A tryptophan marks one end of the binding site on the target, an HNH domain-containing protein from the Chryseobacterium group. The site continues along a β-strand to a nonpolar patch formed largely by helices. The binder is a 74-residue miniprotein. All structures and binding effects described here are computed, not measured, and may be mistaken.

Target sequence: MNFNSTEKEIIQKYLSKEILDWSDDELKPIRDKIKHTLKVFWQEQCCYCNRGMEDEFDMIIDIEHILPKSKFRDLTFNYMNLSLSCKRCNMKIKKEKIDFIIDILTAKIDFTDKTNYKFIHPNFDVYKANMHYVNATLDDKKFIKYLPKTPKGEFTYTYFSLDRIERSTFNEIQGVNKNLEDNTDSIPLDIFESLNEILKDV

Starting binder: MPPRRDRVRIRIPFEDDDGVPYTFDLEADEDTIETVLEAFLDLFSLIVGDPRLREAARRALNAGDSEVTFISRN

This is the structural model for those sequences.
């Protein structure tokens, strides 16, 4: 993502202010360009939980400063520090915290080193190397599962409380109070347990 | 070329034998999507209580009615 000379002037004027307001109307062309570019790349999905507008009708996804702009001002417009996040992951959980950084001084020296981060970095880590994500829907039945594969995966799972997103309603019986023994001769009763077995060694 | 997060999203609209419409959506990583899809199709008849539902979804898949989207990041 590159800015032309007019856009660079807008950015420079913004950064020269003593008090920075990301919502500044003069920044709108810059915010719109960033957001449009990121939405194409991320397909309007959250960089932390991977949910998107197709998964949640009221989900709002907006520009994410992975290293928060309040503490890393020089990275505010650096595309390598930019992504998209949902309101839950950004505004409810991460906010402006930096407790996912191992050493802030080292991160300020080279923020692109993925070893700086306790969580899966949206831009510097390979997500599927650290976490399995499965999202399945059949009408009103929903299955959402995050299965960590690494310490970064484990930290991400806990940090963003992904357990609170997980769903498993496929295993509901059609209103019959009967145990599932007859339904499991060759397949585990709980689809959650079945997928754990499938994904365990991958 | 940098490592990519390769996920696949499959959408299968289908109807059961009574004409009741269903839509199955699945997203998983590229390495596991086929195995996860087969697991869900096998479980349809056990979990939803209609053993014919697996065959209806399979027919739609074989007829080319599915929509596949490849999702890459990094």

Each candidate edits the template, the best binder so far, and is compared with it. Initially, the binder's second strand pairs with the target strand at Asn135 and Thr137, and its first helix covers the nonpolar patch.

## Candidate 1

The edits are Arg5→Val, Phe24→Asn and Leu43→Tyr. Loop residue Arg5 hydrogen-bonds to target Asn50, strand residue Phe24 lies against target Ala136, Thr137, Leu138 and Phe170, and helical Leu43 meets target Ile191. The modelled interface deteriorates sharply, and no reliable placement is found. Lost hydrogen bonding or added polarity on a nonpolar surface could be responsible.

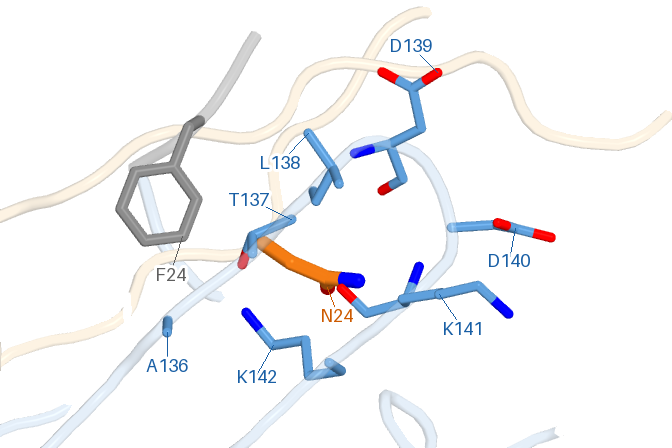
Phe24→Asn near target Ala136 to Lys142, overlaid on the template pose, with the old side chain gray, the new one orange and target residues blue. Throughout, dashed lines are the polar contacts of just the one model drawn; only those that persist from model to model count as bonds in the text.

## Candidate 2

Phe24→Tyr, Phe40→Ser and Leu43→Phe revisit two of those positions and add helical Phe40, which contacts target Ala136, Phe143, Phe170, Ile191 and Leu195. The modelled interface improves, and this becomes the template. In a shifted pose, Phe43 covers target Phe143, Phe170, Ile191 and Leu195, Ser40 retains only Phe143, and Tyr24 grazes Thr137 and Leu138. Shrinking position 40 may make room for a ring one helical turn away, although no edit is isolated.

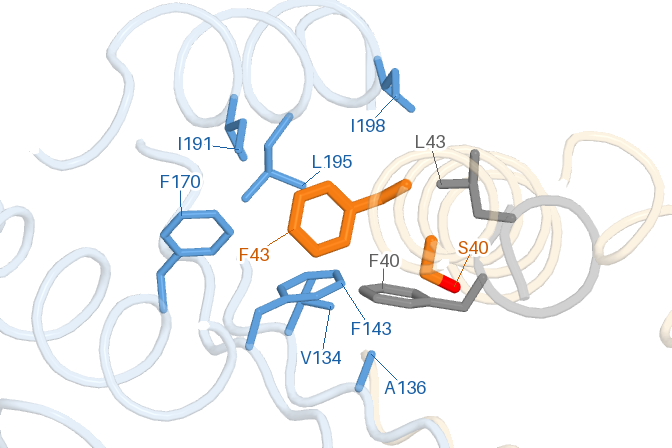
Phe40→Ser and Leu43→Phe with target Phe143, Phe170, Ile191 and Leu195.

## Candidate 3

Asp6→Leu and Asp25→Glu alter two strand residues. Asp6 now only brushes target Lys128, while Asp25 pairs with target Thr137 through the backbone. A large deterioration of the modelled interface follows, leaving no dependable pose. The contacts offer little explanation, since glutamate could form the same backbone bond.

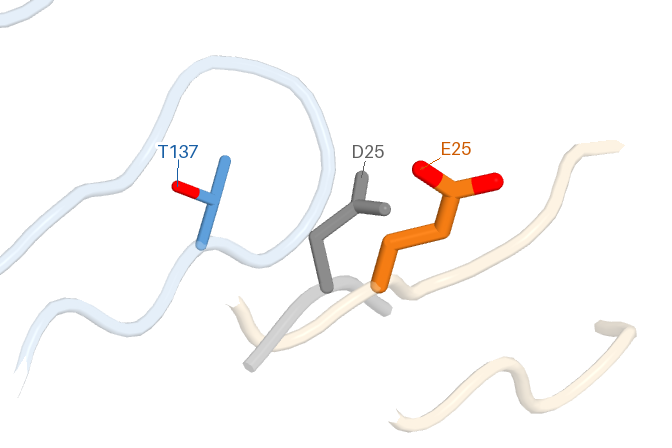
Asp25→Glu beside target Thr137, overlaid on the template pose.

## Candidate 4

Ile47→Ser replaces a helical residue resting on target Lys141 and Phe170. Arg73→His replaces a loop residue hydrogen-bonded to target Gln45 and Asn50. The modelled interface deteriorates. Ser47 only skims target Lys141 and Ile173, and His73 has no persistent partner, suggesting that both shorter side chains lack reach.

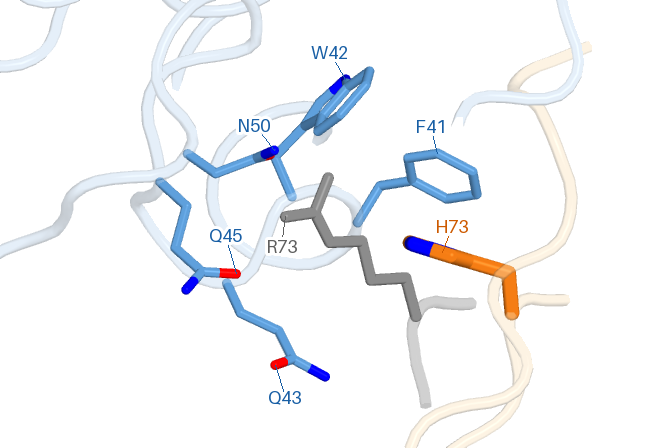
Arg73→His near target Trp42, Gln45 and Asn50.

## Candidate 5

Helical Val36 sits against target Val134 and Val202, and strand residue Ile71 lightly touches target Gln43. With Val36→Met and Ile71→Gln, the modelled interface deteriorates severely and the binder's position becomes uncertain. Methionine may crowd a space suited to valine, or glutamine may destabilize the binder's sheet.

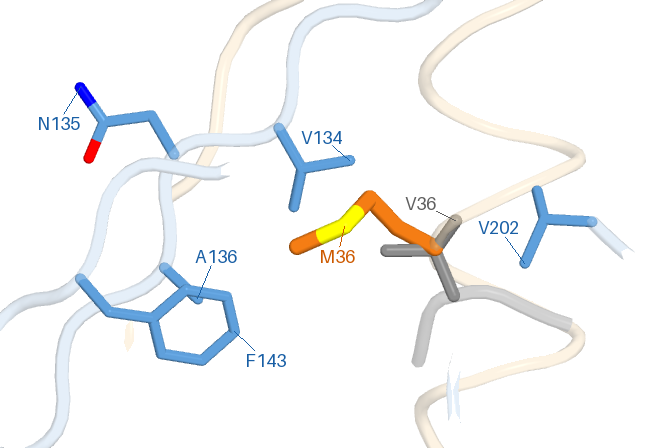
Val36→Met near target Val134 and Val202, overlaid on the template pose.

## Candidate 6

This candidate combines Asp29→Arg with Ile47→Val. Asp29, in the second strand, contacts target Lys128 and hydrogen-bonds to His132, while Ile47 meets target Lys141 and Phe170. The modelled interface deteriorates greatly, with no credible docking. Placing positive charge beside a lysine is a plausible cause, though the smaller valine may contribute.

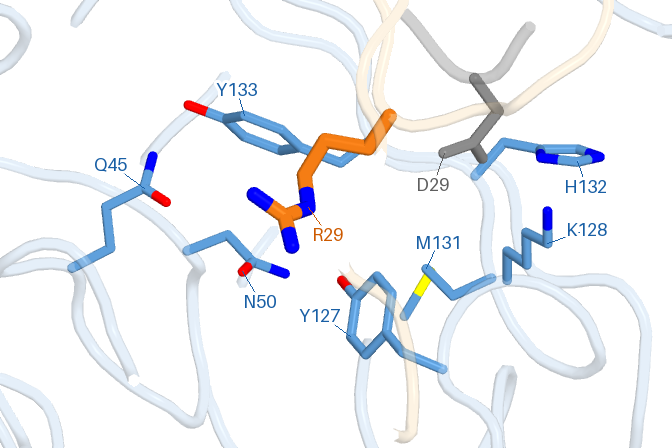
Asp29→Arg near target Lys128 and His132, overlaid on the template pose.

## Candidate 7

Arg4→Pro edits a loop residue without a stable partner. Arg7→Glu edits a strand residue that lies along target Tyr133 and hydrogen-bonds to its backbone. Together they bring a steep deterioration of the modelled interface, and no pose is well supported. Glutamate cannot replace arginine as a hydrogen-bond donor, and proline may distort the loop.

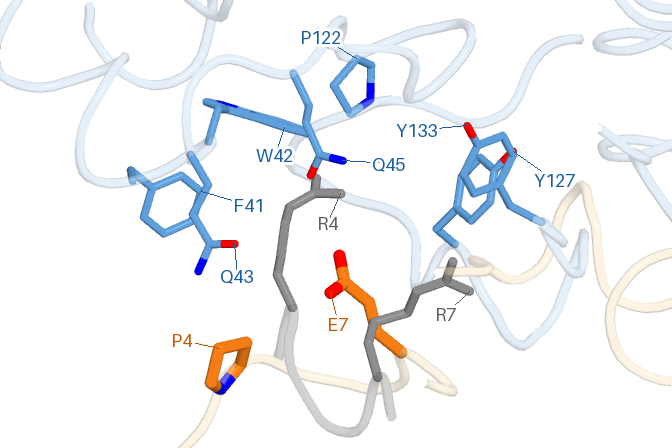
Arg4→Pro and Arg7→Glu near target Trp42, Tyr127 and Tyr133, overlaid on the template pose.

## Candidate 8

The edits are Asp31→Met and Phe44→Met. Loop residue Asp31 grazes target His132, whereas helical Phe44 spans target Ala136, Thr137, Leu138, Lys141 and Phe143. The modelled interface deteriorates markedly, and the complex cannot be placed reliably. Flexible methionine may substitute poorly for a broad ring, although the loop edit could also matter.

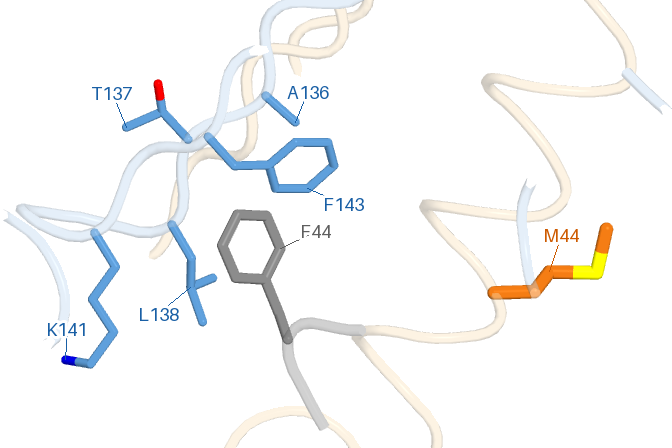
Phe44→Met near target Leu138, Lys141 and Phe143, overlaid on the template pose.

## Candidate 9

Loop residue Thr32 contacts target His132 and Val202, and Ile47 still meets target Lys141 and Phe170. Thr32→Ile and Ile47→Leu improve the modelled interface, and both enter the template. Ile32 keeps the same partners, while Leu47 keeps only Lys141. The contacts do not explain the gain, but a more hydrophobic residue beside Val202 may help.

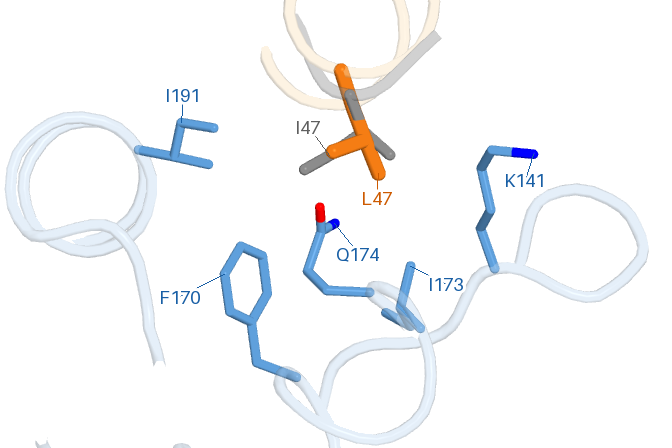
Ile47→Leu near target Lys141 and Phe170.

## Candidate 10

Arg4→Glu accompanies two strand edits, Glu27→Asp and Ala28→Phe. Arg4 has no regular partner, Glu27 pairs with the backbone of target Asn135 near the like-charged Glu54, and Ala28 brushes target Tyr133 and Val134. The modelled interface deteriorates heavily, and no convincing pose remains. A bulky ring, or aspartate's low strand propensity, could disturb the pairing.

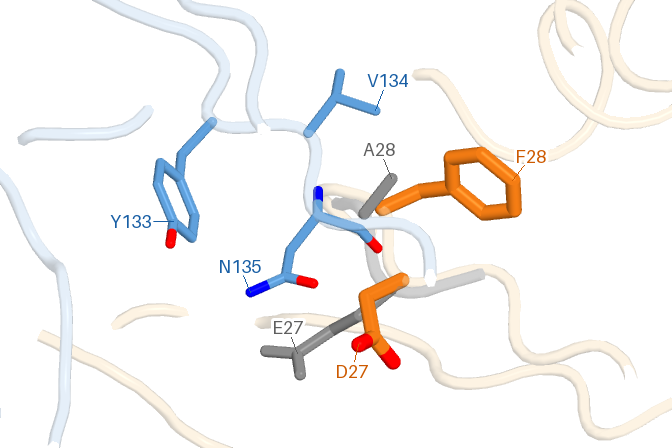
Glu27→Asp and Ala28→Phe beside target Tyr133, Val134 and Asn135.

## Candidate 11

Asp42→Leu and Phe44→Tyr both lie in the first helix, where Asp42 skims target Ile198 and Phe44 covers the target's strand surface. The modelled interface is essentially unchanged, so the template stays. Leu42 settles against Ile198, and Tyr44 keeps the ring's contacts while hydrogen-bonding to the target backbone at Ala136, Thr137 and Lys141. The cost of desolvating the hydroxyl may offset these bonds.

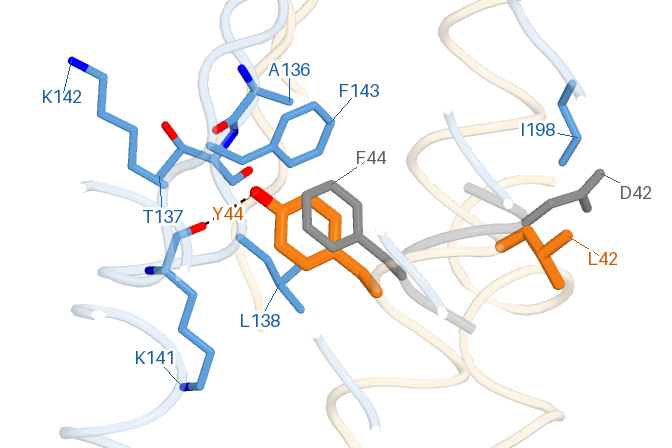
Phe44→Tyr and Asp42→Leu with target Ala136, Thr137, Lys141 and Ile198.

## Candidate 12

The edits are Asp25→Phe, Phe43→Gln and Phe44→Lys. Asp25 pairs with target Thr137, Phe43 fills the patch around target Phe170, and Phe44 lies over target Leu138 and Phe143. The deterioration of the modelled interface is large. The pose shifts, and although Phe25 keeps the backbone bond, the binder's Gln43 and Lys44 hold no lasting contacts. Polar side chains probably cannot anchor the helix here.

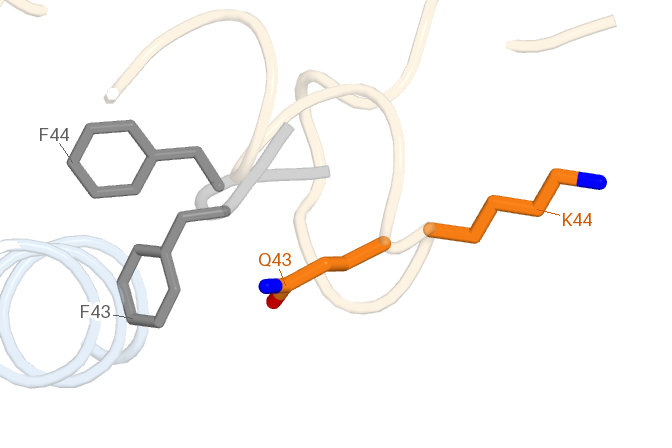
Phe44→Lys and Phe43→Gln, with the old binder overlaid on the new pose and no target residue close enough to draw.

## Candidate 13

Arg5→Gln, Leu26→Lys and Phe43→Leu replace residues touching target Lys128, Ala136 and the nonpolar patch, respectively. The modelled interface deteriorates drastically, and the binding geometry is unresolved. Lysine may bury a charge against the target strand. Leu43 is accommodated in the starting binder, but may be too small now that position 40 is serine.

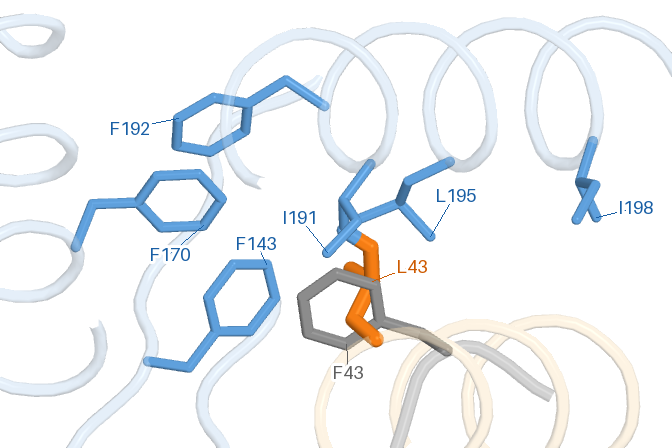
Phe43→Leu with target Phe143, Phe170, Ile191 and Leu195.

## Candidate 14

Arg4→Lys and Asn74→Phe change terminal loop residues, neither in steady contact with the target. The modelled interface holds about level, and the template is retained. Lys4 remains unengaged and Phe74 only grazes target Trp42, probably too little to matter.

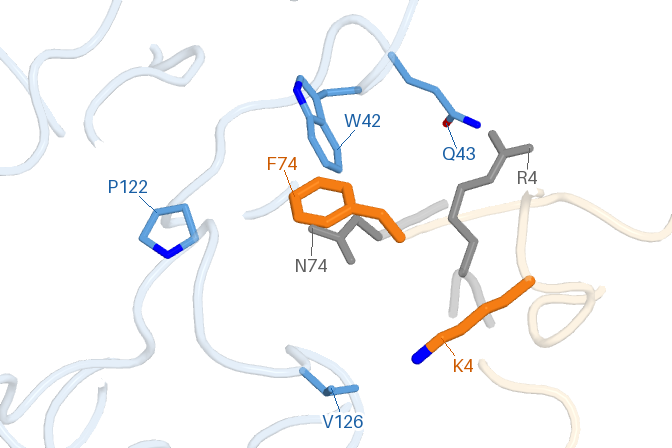
Asn74→Phe and Arg4→Lys near target Trp42 and Val126.

## Candidate 15

Ala39, in the first helix, touches target Ile198, while Arg54, in the second, has no consistent partner. With Ala39→Lys and Arg54→Pro the modelled interface improves, giving a new template. Lys39 extends along target Ile198, Leu199 and Val202 and hydrogen-bonds to the Ile198 backbone. Its long aliphatic stem and terminal amine seem suited to this helix end. Pro54 stays out of contact but could act indirectly, as binder Leu53 now reaches target Leu138.

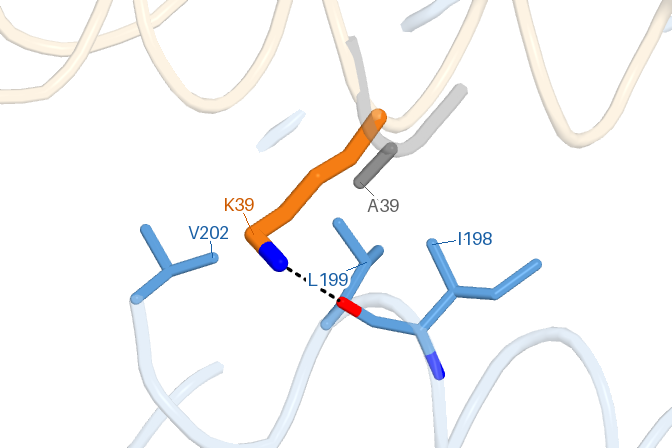
Ala39→Lys with target Ile198, Leu199 and Val202.

## Candidate 16

The edits are Arg9→Lys, Glu27→Asn and Thr35→Ala. Strand residue Arg9 forms a salt bridge with target Glu54, Glu27 pairs with target Asn135, and helical Thr35 brushes target Val202. The modelled interface deteriorates substantially. The pose shifts, Lys9 only grazes Glu54, and binder Arg7 loses its bond to target Tyr133. Asn27 keeps its pairing and Ala35 its faint contact. Losing the salt bridge may outweigh removing the repulsion between binder Glu27 and target Glu54.

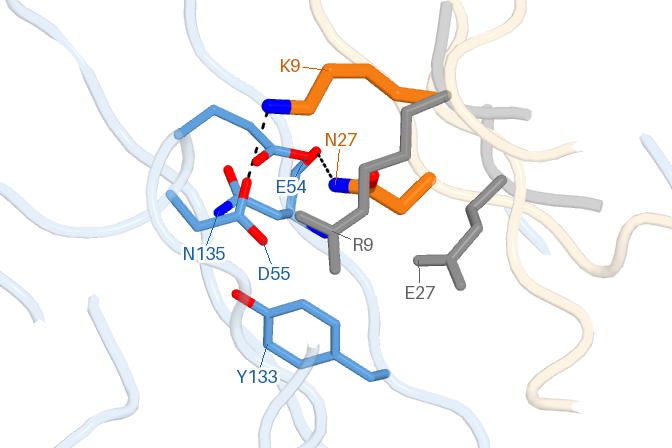
Glu27→Asn and Arg9→Lys near target Glu54 and Asn135, with the old binder overlaid on the new pose.

## The resulting binder

Candidate 15 is the best overall, with a confidently modelled interface far improved over the start. It carries Phe24→Tyr, Thr32→Ile, Ala39→Lys, Phe40→Ser, Leu43→Phe, Ile47→Leu and Arg54→Pro.

Final binder: MPPRRDRVRIRIPFEDDDGVPYTYDLEADEDIIETVLEKSLDFFSLLVGDPRLPEAARRALNAGDSEVTFISRN

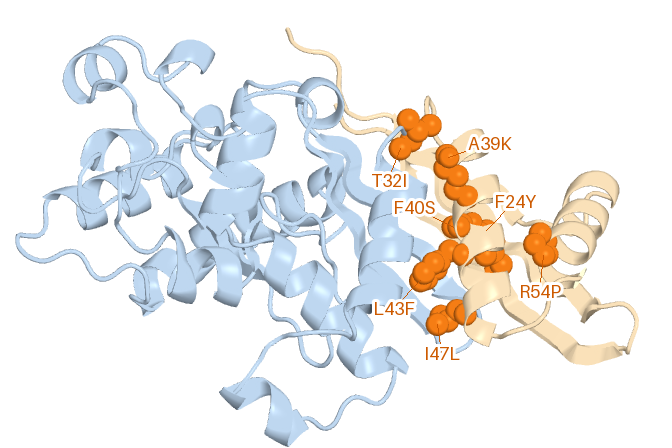
The final complex, with the target pale blue, the binder pale orange and side chains that differ from the start as orange spheres.

## What the target favors

The predictions favor a binder strand paired with target Asn135, Thr137 and Asp139, beside a helix presenting two aromatic rings. Binder Phe43, with a small residue at 40, fills the patch formed by target Phe143, Phe170, Ile191 and Leu195. Phenylalanine or tyrosine at binder position 44 covers the target strand around Leu138. Aliphatic residues suit binder positions 26, 32, 36 and 47, and lysine at 39 suits target Ile198.

At the rim, the models favor keeping binder Arg7 against target Tyr133, Arg9 against Glu54, Asp29 near Lys128 and His132, and a long polar residue at 73. They disfavor designs with polar or nonaromatic replacements for the two rings, extra bulk at 28 or 36, or reversed charge at 7 or 29. Every candidate combines several edits, so these single-position preferences remain inferences.